Q: What surface of the target does this nanobody cover? The target is an unannotated protein from the Terrabacteria group, or possibly one domain of it.

Target sequence: MITVVPVTSNVARVYPFQVLLPANATGLDLDSKAQAEQVRSISVDRLGASIGEVPHALMEELDEALRLHLAL

Starting nanobody: EVQLVESGGGVVQPGGSLRLSCAASGFTFSYYYMEWVRQAPGKGPEWVSSIGRAGYYTLYADSVKGRFTISRDNSKNTLYLQMNSLRPEDTALYYCARGRMGYPGYGNGDFDYSSQGTLVTVSS

Structure prediction before any mutation:
Amino acid sequence: MITVVPVTSNVARVYPFQVLLPANATGLDLDSKAQAEQVRSISVDRLGASIGEVPHALMEELDEALRLHLAL
Amino acid sequence: EVQLVESGGGVVQPGGSLRLSCAASGFTFSYYYMEWVRQAPGKGPEWVSSIGRAGYYTLYADSVKGRFTISRDNSKNTLYLQMNSLRPEDTALYYCARGRMGYPGYGNGDFDYSSQGTLVTVSS
């Protein structure tokens, strides 16, 4: 099992518990958002190939979105 | 009643430094990317820098990279721009802007509120 935060290219709204992932900073085809409120565990067998890395600064933003969601 | 009020402008010699501040009120400051924009005399607006909600993700125009540092203090609802190694071409009206929730402006002037601006003059 591995913990993941789902990503969507639907960026019409990026709520405080979500983080914008710019395509040019992440290797994604489109600007996307990480949905920290949907953090969950999945089987490692569901993982495809890696398509990029999230820069450290955006991982820090994601950490804060997770803290907001989890009321830490 | 969104309000953005900036301060810290003035006259400085080339190579000098200034720190701009922007006090925000009337909205939840920590929900928004914040930006600095400048407008030189006779020119259109030029995006300078953006900062993420938590203050970690920062973007800079190539013309200011390595010289300017954007920061924010969400506990004080305040945005900052530290400007070092100032050059005459940095002379402009500087104003802060609120981006759309969760979106940086990407240098396109995509913001919904801005301050009136503070003049920075870099001159011998």

A: It covers a loop running from V11 to P16, the following strand through Q18 and L20, nearby P22, and a helix face from A57 to E64. Numbering is sequential along each chain and follows no antibody scheme. All structures and binding effects here are computed, and none has been tested by experiment.

Q: Each change is made in the binder and compared with the working design, the best so far. What does the first trial, G52S, do?

A: G52 only grazes target E61. With serine, predicted binding is much stronger, and G52S enters the working design. S52 rests against E61 and hydrogen bonds to it, although binder R53 and Y57 lose their contacts with that glutamate. A small hydroxyl group probably makes a good partner for the carboxylate.

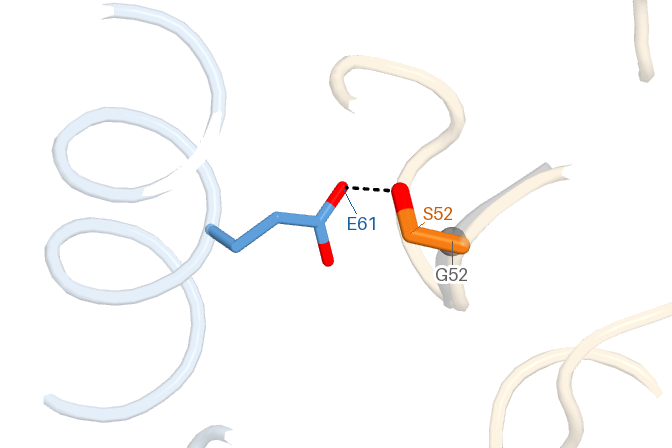
G52S beside target E61, with the old side chain in gray, the new one in orange and the target residue in blue. Dashes in these pictures mark polar contacts in a single prediction; a bond that most other predictions lack is treated as absent in the text.

Q: What about P104Y, where the proline lies against target L20?

A: Predicted binding is weaker, so proline stays. Tyrosine also meets L20, and the contacts don't explain the difference. Proline's rigid ring may help shape this binder loop.

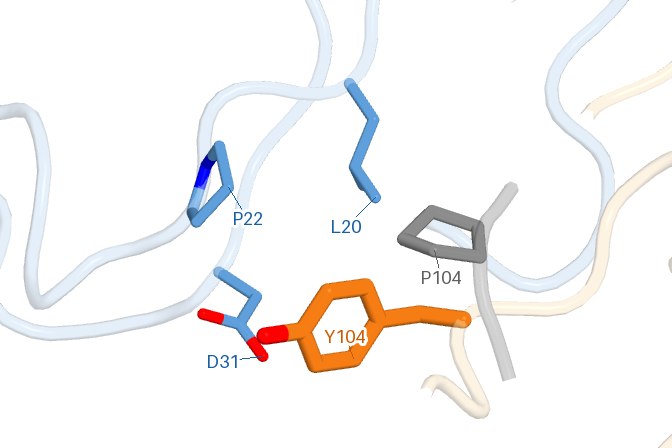
P104Y with target L20, P22 and D31, the old binder laid onto the new pose.

Q: Binder Y31 sits against target P16. How does Y31N fare?

A: It reduces predicted binding and is dropped. Asparagine still reaches P16, but binder R53 no longer does. An aromatic face likely suits the proline ring better than a small polar amide.

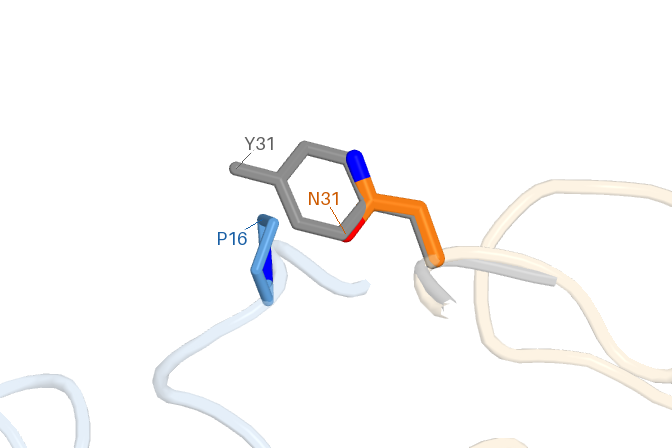
Y31N next to target P16.

Q: And Y106H?

A: At this stage Y106 just brushes target L20, P22 and D31. Predicted binding is essentially unchanged, and the working design keeps tyrosine. Histidine makes no lasting contact with the target, which suggests those light touches contribute little here.

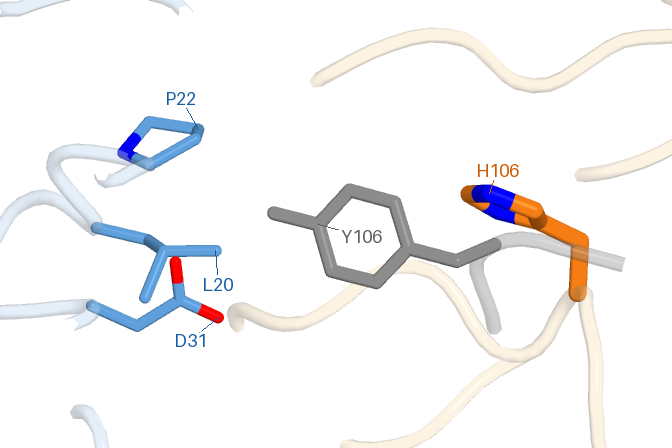
Y106H with target L20, P22 and D31.

Q: Binder Y33 makes only glancing contact with target L20. What happens with Y33I?

A: Predicted binding improves, and the change is carried forward. Isoleucine has no steady target contact itself, but other binder residues adjust. M101 gains a backbone-to-backbone hydrogen bond with target V14, Y31 reaches target L68, and R53 recovers its backbone bond to target E61, while P104 leaves target L20. The benefit seems indirect, perhaps from neighboring loops settling differently.

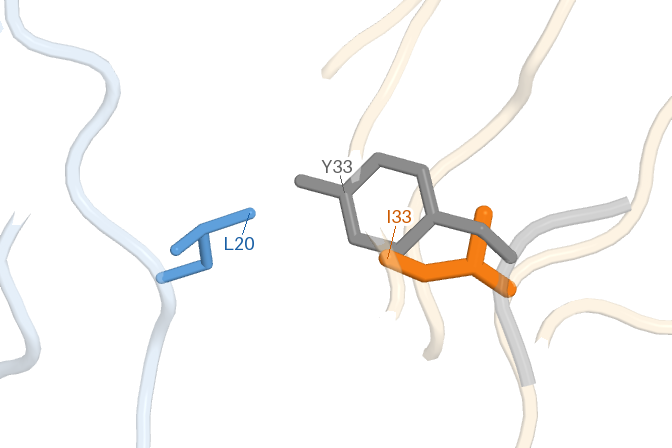
Y33I near target L20.

Q: What does R53K do?

A: R53 hydrogen bonds to the backbone of target V14, Y15 and Q18, lies against V14 and P16, and bonds to E61 through its own backbone. Lysine gives weaker predicted binding, so arginine remains. K53 keeps the bonds to Y15, Q18 and E61 but loses V14 and P16. Positive charge alone appears insufficient, since arginine's flat, branched tip can reach more backbone carbonyls at once.

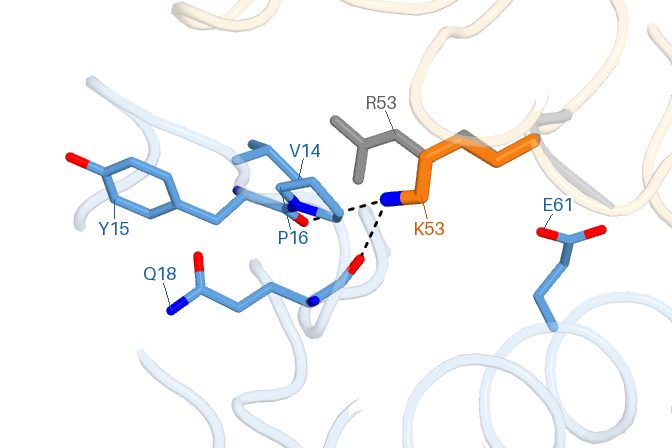
R53K among target V14, Y15, P16, Q18 and E61.

Q: Binder G107 has no consistent contact with the target. How does G107P compare?

A: Predicted binding is reduced, and glycine is retained. Proline makes no steady contact either, so the contacts offer no explanation. It may restrict a backbone shape that the loop needs.

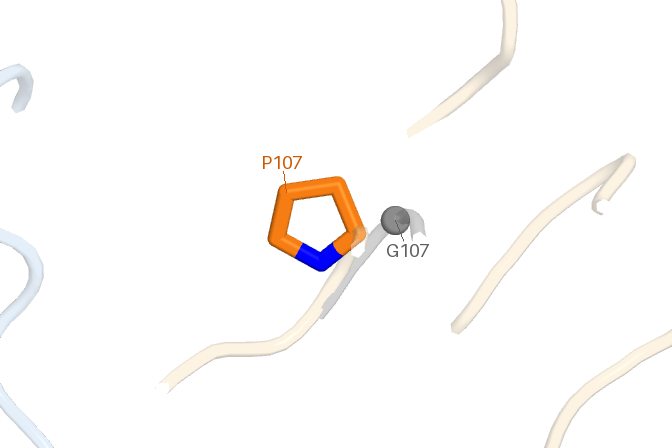
G107P, with no target residue close enough to be drawn.

Q: Back at R53, with its bonds to the target's backbone, what about R53L?

A: Predicted binding is much weaker, and the change is set aside. The variant cannot be placed reliably on the target. Leucine's side chain cannot donate hydrogen bonds, which plausibly costs the binder its hold on the target loop.

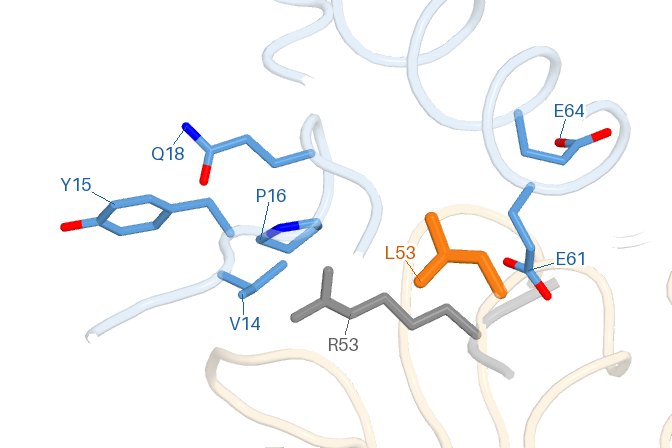
R53L with target V14, Y15, P16, Q18, E61 and E64.

Q: What is the effect of Y56R?

A: Y56 lies along target A57, E60 and E61, and its backbone bonds to E61. Arginine sharply reduces predicted binding, so tyrosine stays. The modeled arrangement is too uncertain to assign new contacts. Although the helix is acidic, this spot seems to favor a broad ring over a flexible, positively charged chain.

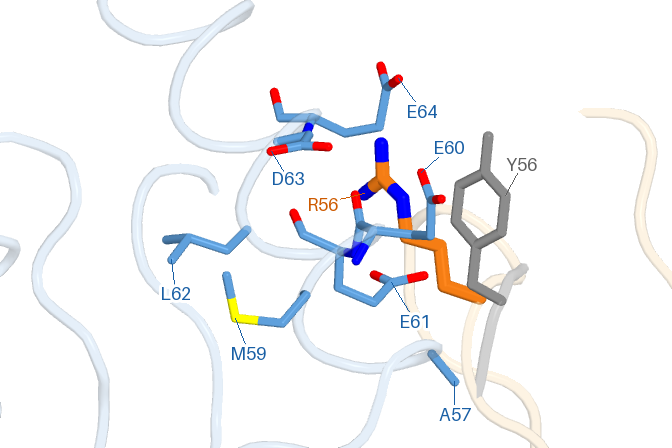
Y56R laid onto the earlier design's pose, with target residues including A57, E60, E61 and E64.

Q: Binder A54 touches target E64 and bonds to target E61 through its backbone. What comes of A54S?

A: A large drop in predicted binding, so alanine is kept. No dependable binding position emerges. The added hydroxyl might crowd the helix or disturb the binder turn whose backbone surrounds E61.

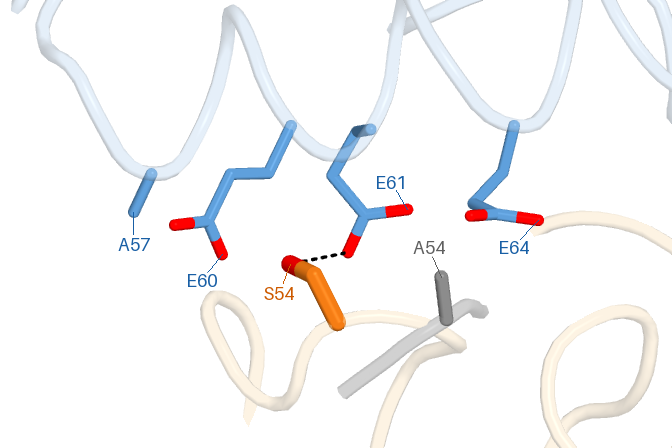
A54S beside target A57, E60, E61 and E64.

Q: Binder S52 touches and hydrogen bonds to target E61. How about S52M?

A: Predicted binding is weaker, and serine holds its place. Methionine contacts target L20, P22, L58 and E61 but gives up the hydrogen bond. Elsewhere in the binder, Y57 gains a backbone bond to E61 as R53 loses its own, P104 regains L20, and Y31 and Y57 leave target L68 and P22, respectively. Wider nonpolar contact apparently doesn't make up for a well-placed polar bond.

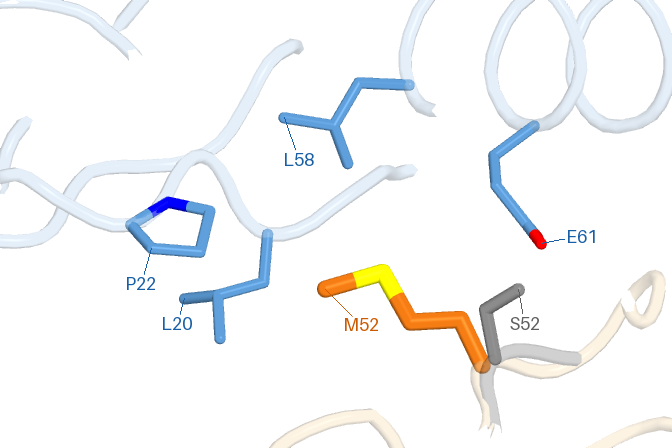
S52M with target L20, P22, L58 and E61.

Q: And Y103A?

A: Y103 lies against target V11, L20 and D31 and hydrogen bonds to D31. With alanine, predicted binding is stronger, and Y103A joins the working design. The backbone of A103 now hydrogen bonds with the backbone of target V11 and A12, though binder R53 loses touch with target P16. Removing the ring probably lets the main chains approach closely enough to pair.

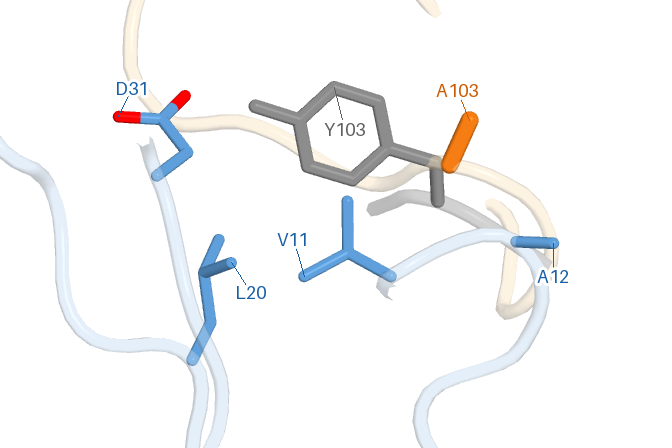
Y103A with target V11, A12, L20 and D31.

Q: Binder Y57 rests against target P22, A57 and L58. What does Y57P do?

A: It greatly weakens predicted binding and is not kept. There is no trustworthy placement from which to read contacts. Proline removes the aromatic ring covering that nonpolar patch and may also distort the preceding turn.

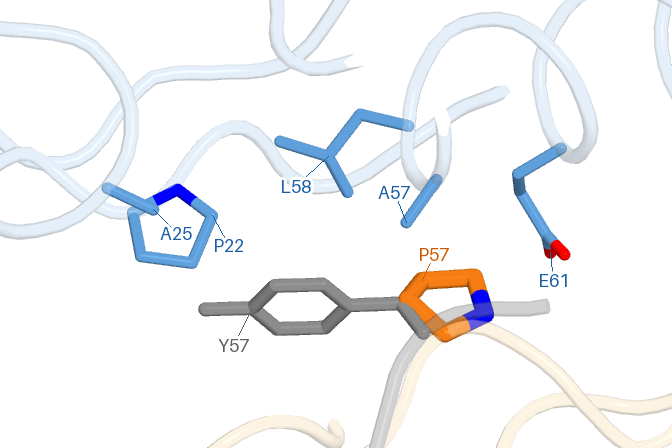
Y57P with target P22, A25, A57, L58 and E61.

Q: What happens when R53L is tried on the working design that now includes A103?

A: Here R53 still bonds to the backbone of target V14, Y15 and Q18, touches V14, and has its backbone bond to E61. Predicted binding is reduced, so arginine stays. This time leucine can be placed, against target P16 with the E61 bond intact, but the bonds to the target's backbone are gone. The pairing at binder A103 may explain why the loss is milder than before.

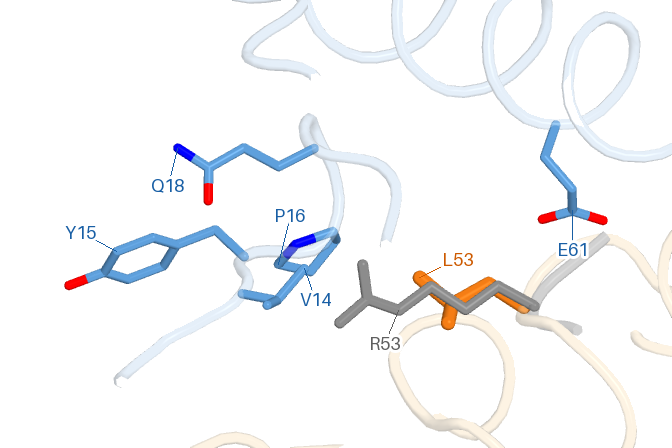
R53L among target V14, Y15, P16, Q18 and E61.

Q: Binder G102 skims target V11, A12 and R13. How does G102I turn out?

A: Predicted binding falls steeply, and glycine remains. I102 makes a backbone bond with target V14, but binder A103 loses its bond to target V11. Binder R53 regains target P16 while losing its bond to Y15 and its close fit against V14. A bulky, branched residue likely shifts the binder loop out of alignment.

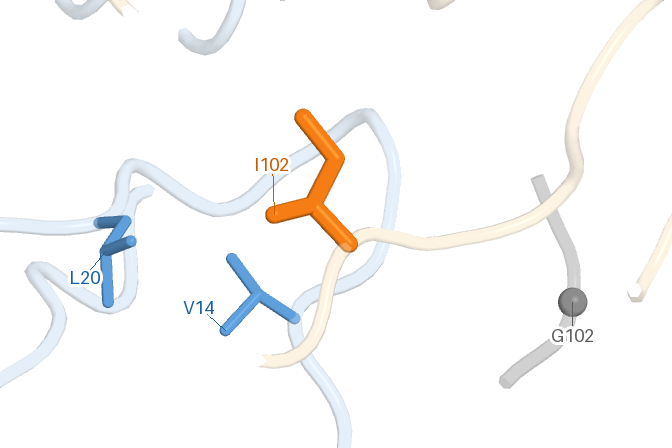
G102I with target V14 and L20, the old binder laid onto the new pose.

Q: What about R53T, replacing the arginine that bonds to target V14, Y15 and Q18?

A: Predicted binding is much weaker, leaving the working design as it is. Threonine hydrogen bonds to target E61 instead. Binder A103 also loses its bond to target A12, and binder P104 parts from target V14. Threonine is presumably too short to bridge from the helix to the loop.

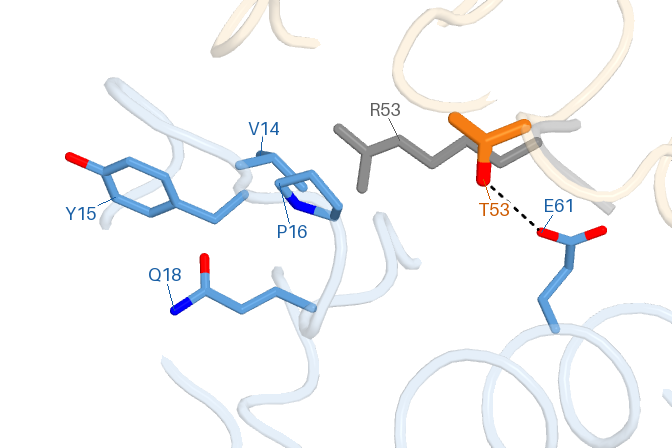
R53T with target V14, Y15, P16, Q18 and E61.

Q: Binder I33 now lightly touches target L20. What does I33V do?

A: Valine reduces predicted binding, so isoleucine is retained. V33 has no persistent target contact, and binder P104 loses target V14. Since isoleucine outranks both tyrosine and valine, an intermediate size may best support the neighboring loop.

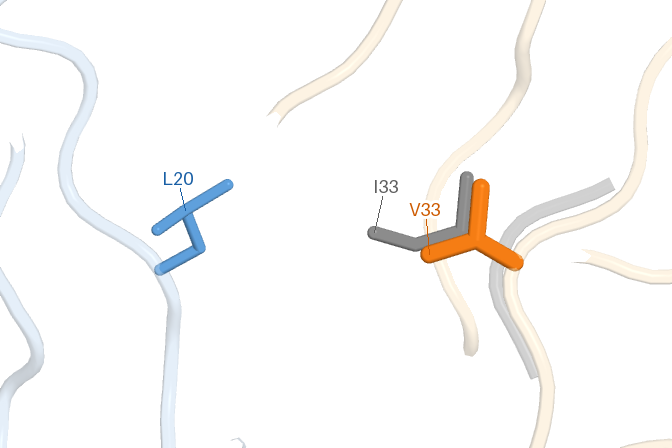
I33V near target L20.

Q: And M101A?

A: M101 lies against target R13 and P16 and pairs with V14, backbone to backbone. Predicted binding is greatly reduced with alanine, and methionine stays. A101 scarcely reaches V14, and binder A103 loses its bonds to target V11 and A12. The long side chain probably anchors the stretch that pairs with the target's backbone.

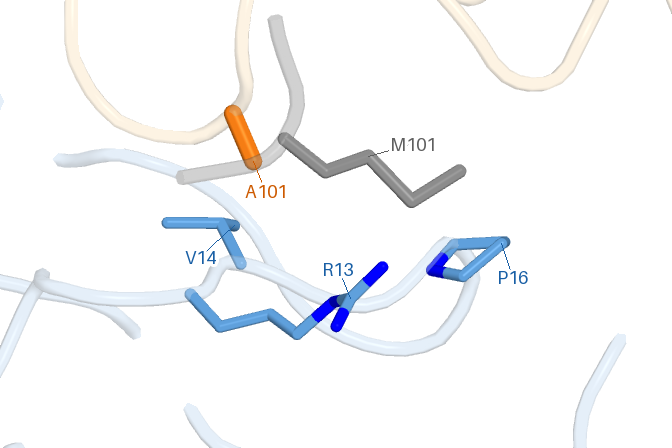
M101A with target R13, V14 and P16.

Q: Which design ranks highest overall?

A: The one carrying Y33I, G52S and Y103A. Its predicted binding is much stronger than the starting design's, with moderate confidence in the modeled interface.

Final sequence: EVQLVESGGGVVQPGGSLRLSCAASGFTFSYYIMEWVRQAPGKGPEWVSSISRAGYYTLYADSVKGRFTISRDNSKNTLYLQMNSLRPEDTALYYCARGRMGAPGYGNGDFDYSSQGTLVTVSS

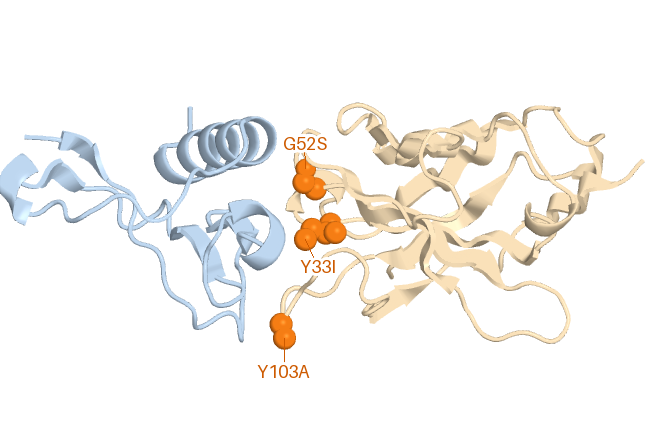
The whole final complex, with the target in pale blue, the binder in pale orange and the side chains changed by Y33I, G52S and Y103A as orange spheres.

Q: So what does this target want from a binder?

A: The predictions favor a binder that holds both the helix around target E61 and the exposed backbone from target V11 to Q18. At the helix, they favor a small hydrogen-bonding serine at binder position 52, alanine at 54, and a turn from 53 to 56 that presents its backbone to E61. Tyrosines at 56 and 57 cover the helix face and target P22. Arginine at 53 links this region to the target loop better than lysine, leucine or threonine.

Along that loop, the predictions favor a long nonpolar methionine at binder position 101, followed by glycine and alanine, which appear to leave room for backbone pairing, and then proline at 104. An aromatic ring at 31 and a midsized isoleucine at 33 lend support, while 106 tolerates histidine. They disfavor bulk at 52, 102 or 103, a shortened side chain at 101, serine at 54, proline at 57 or 107, and trading the ring at 56 for a positive charge.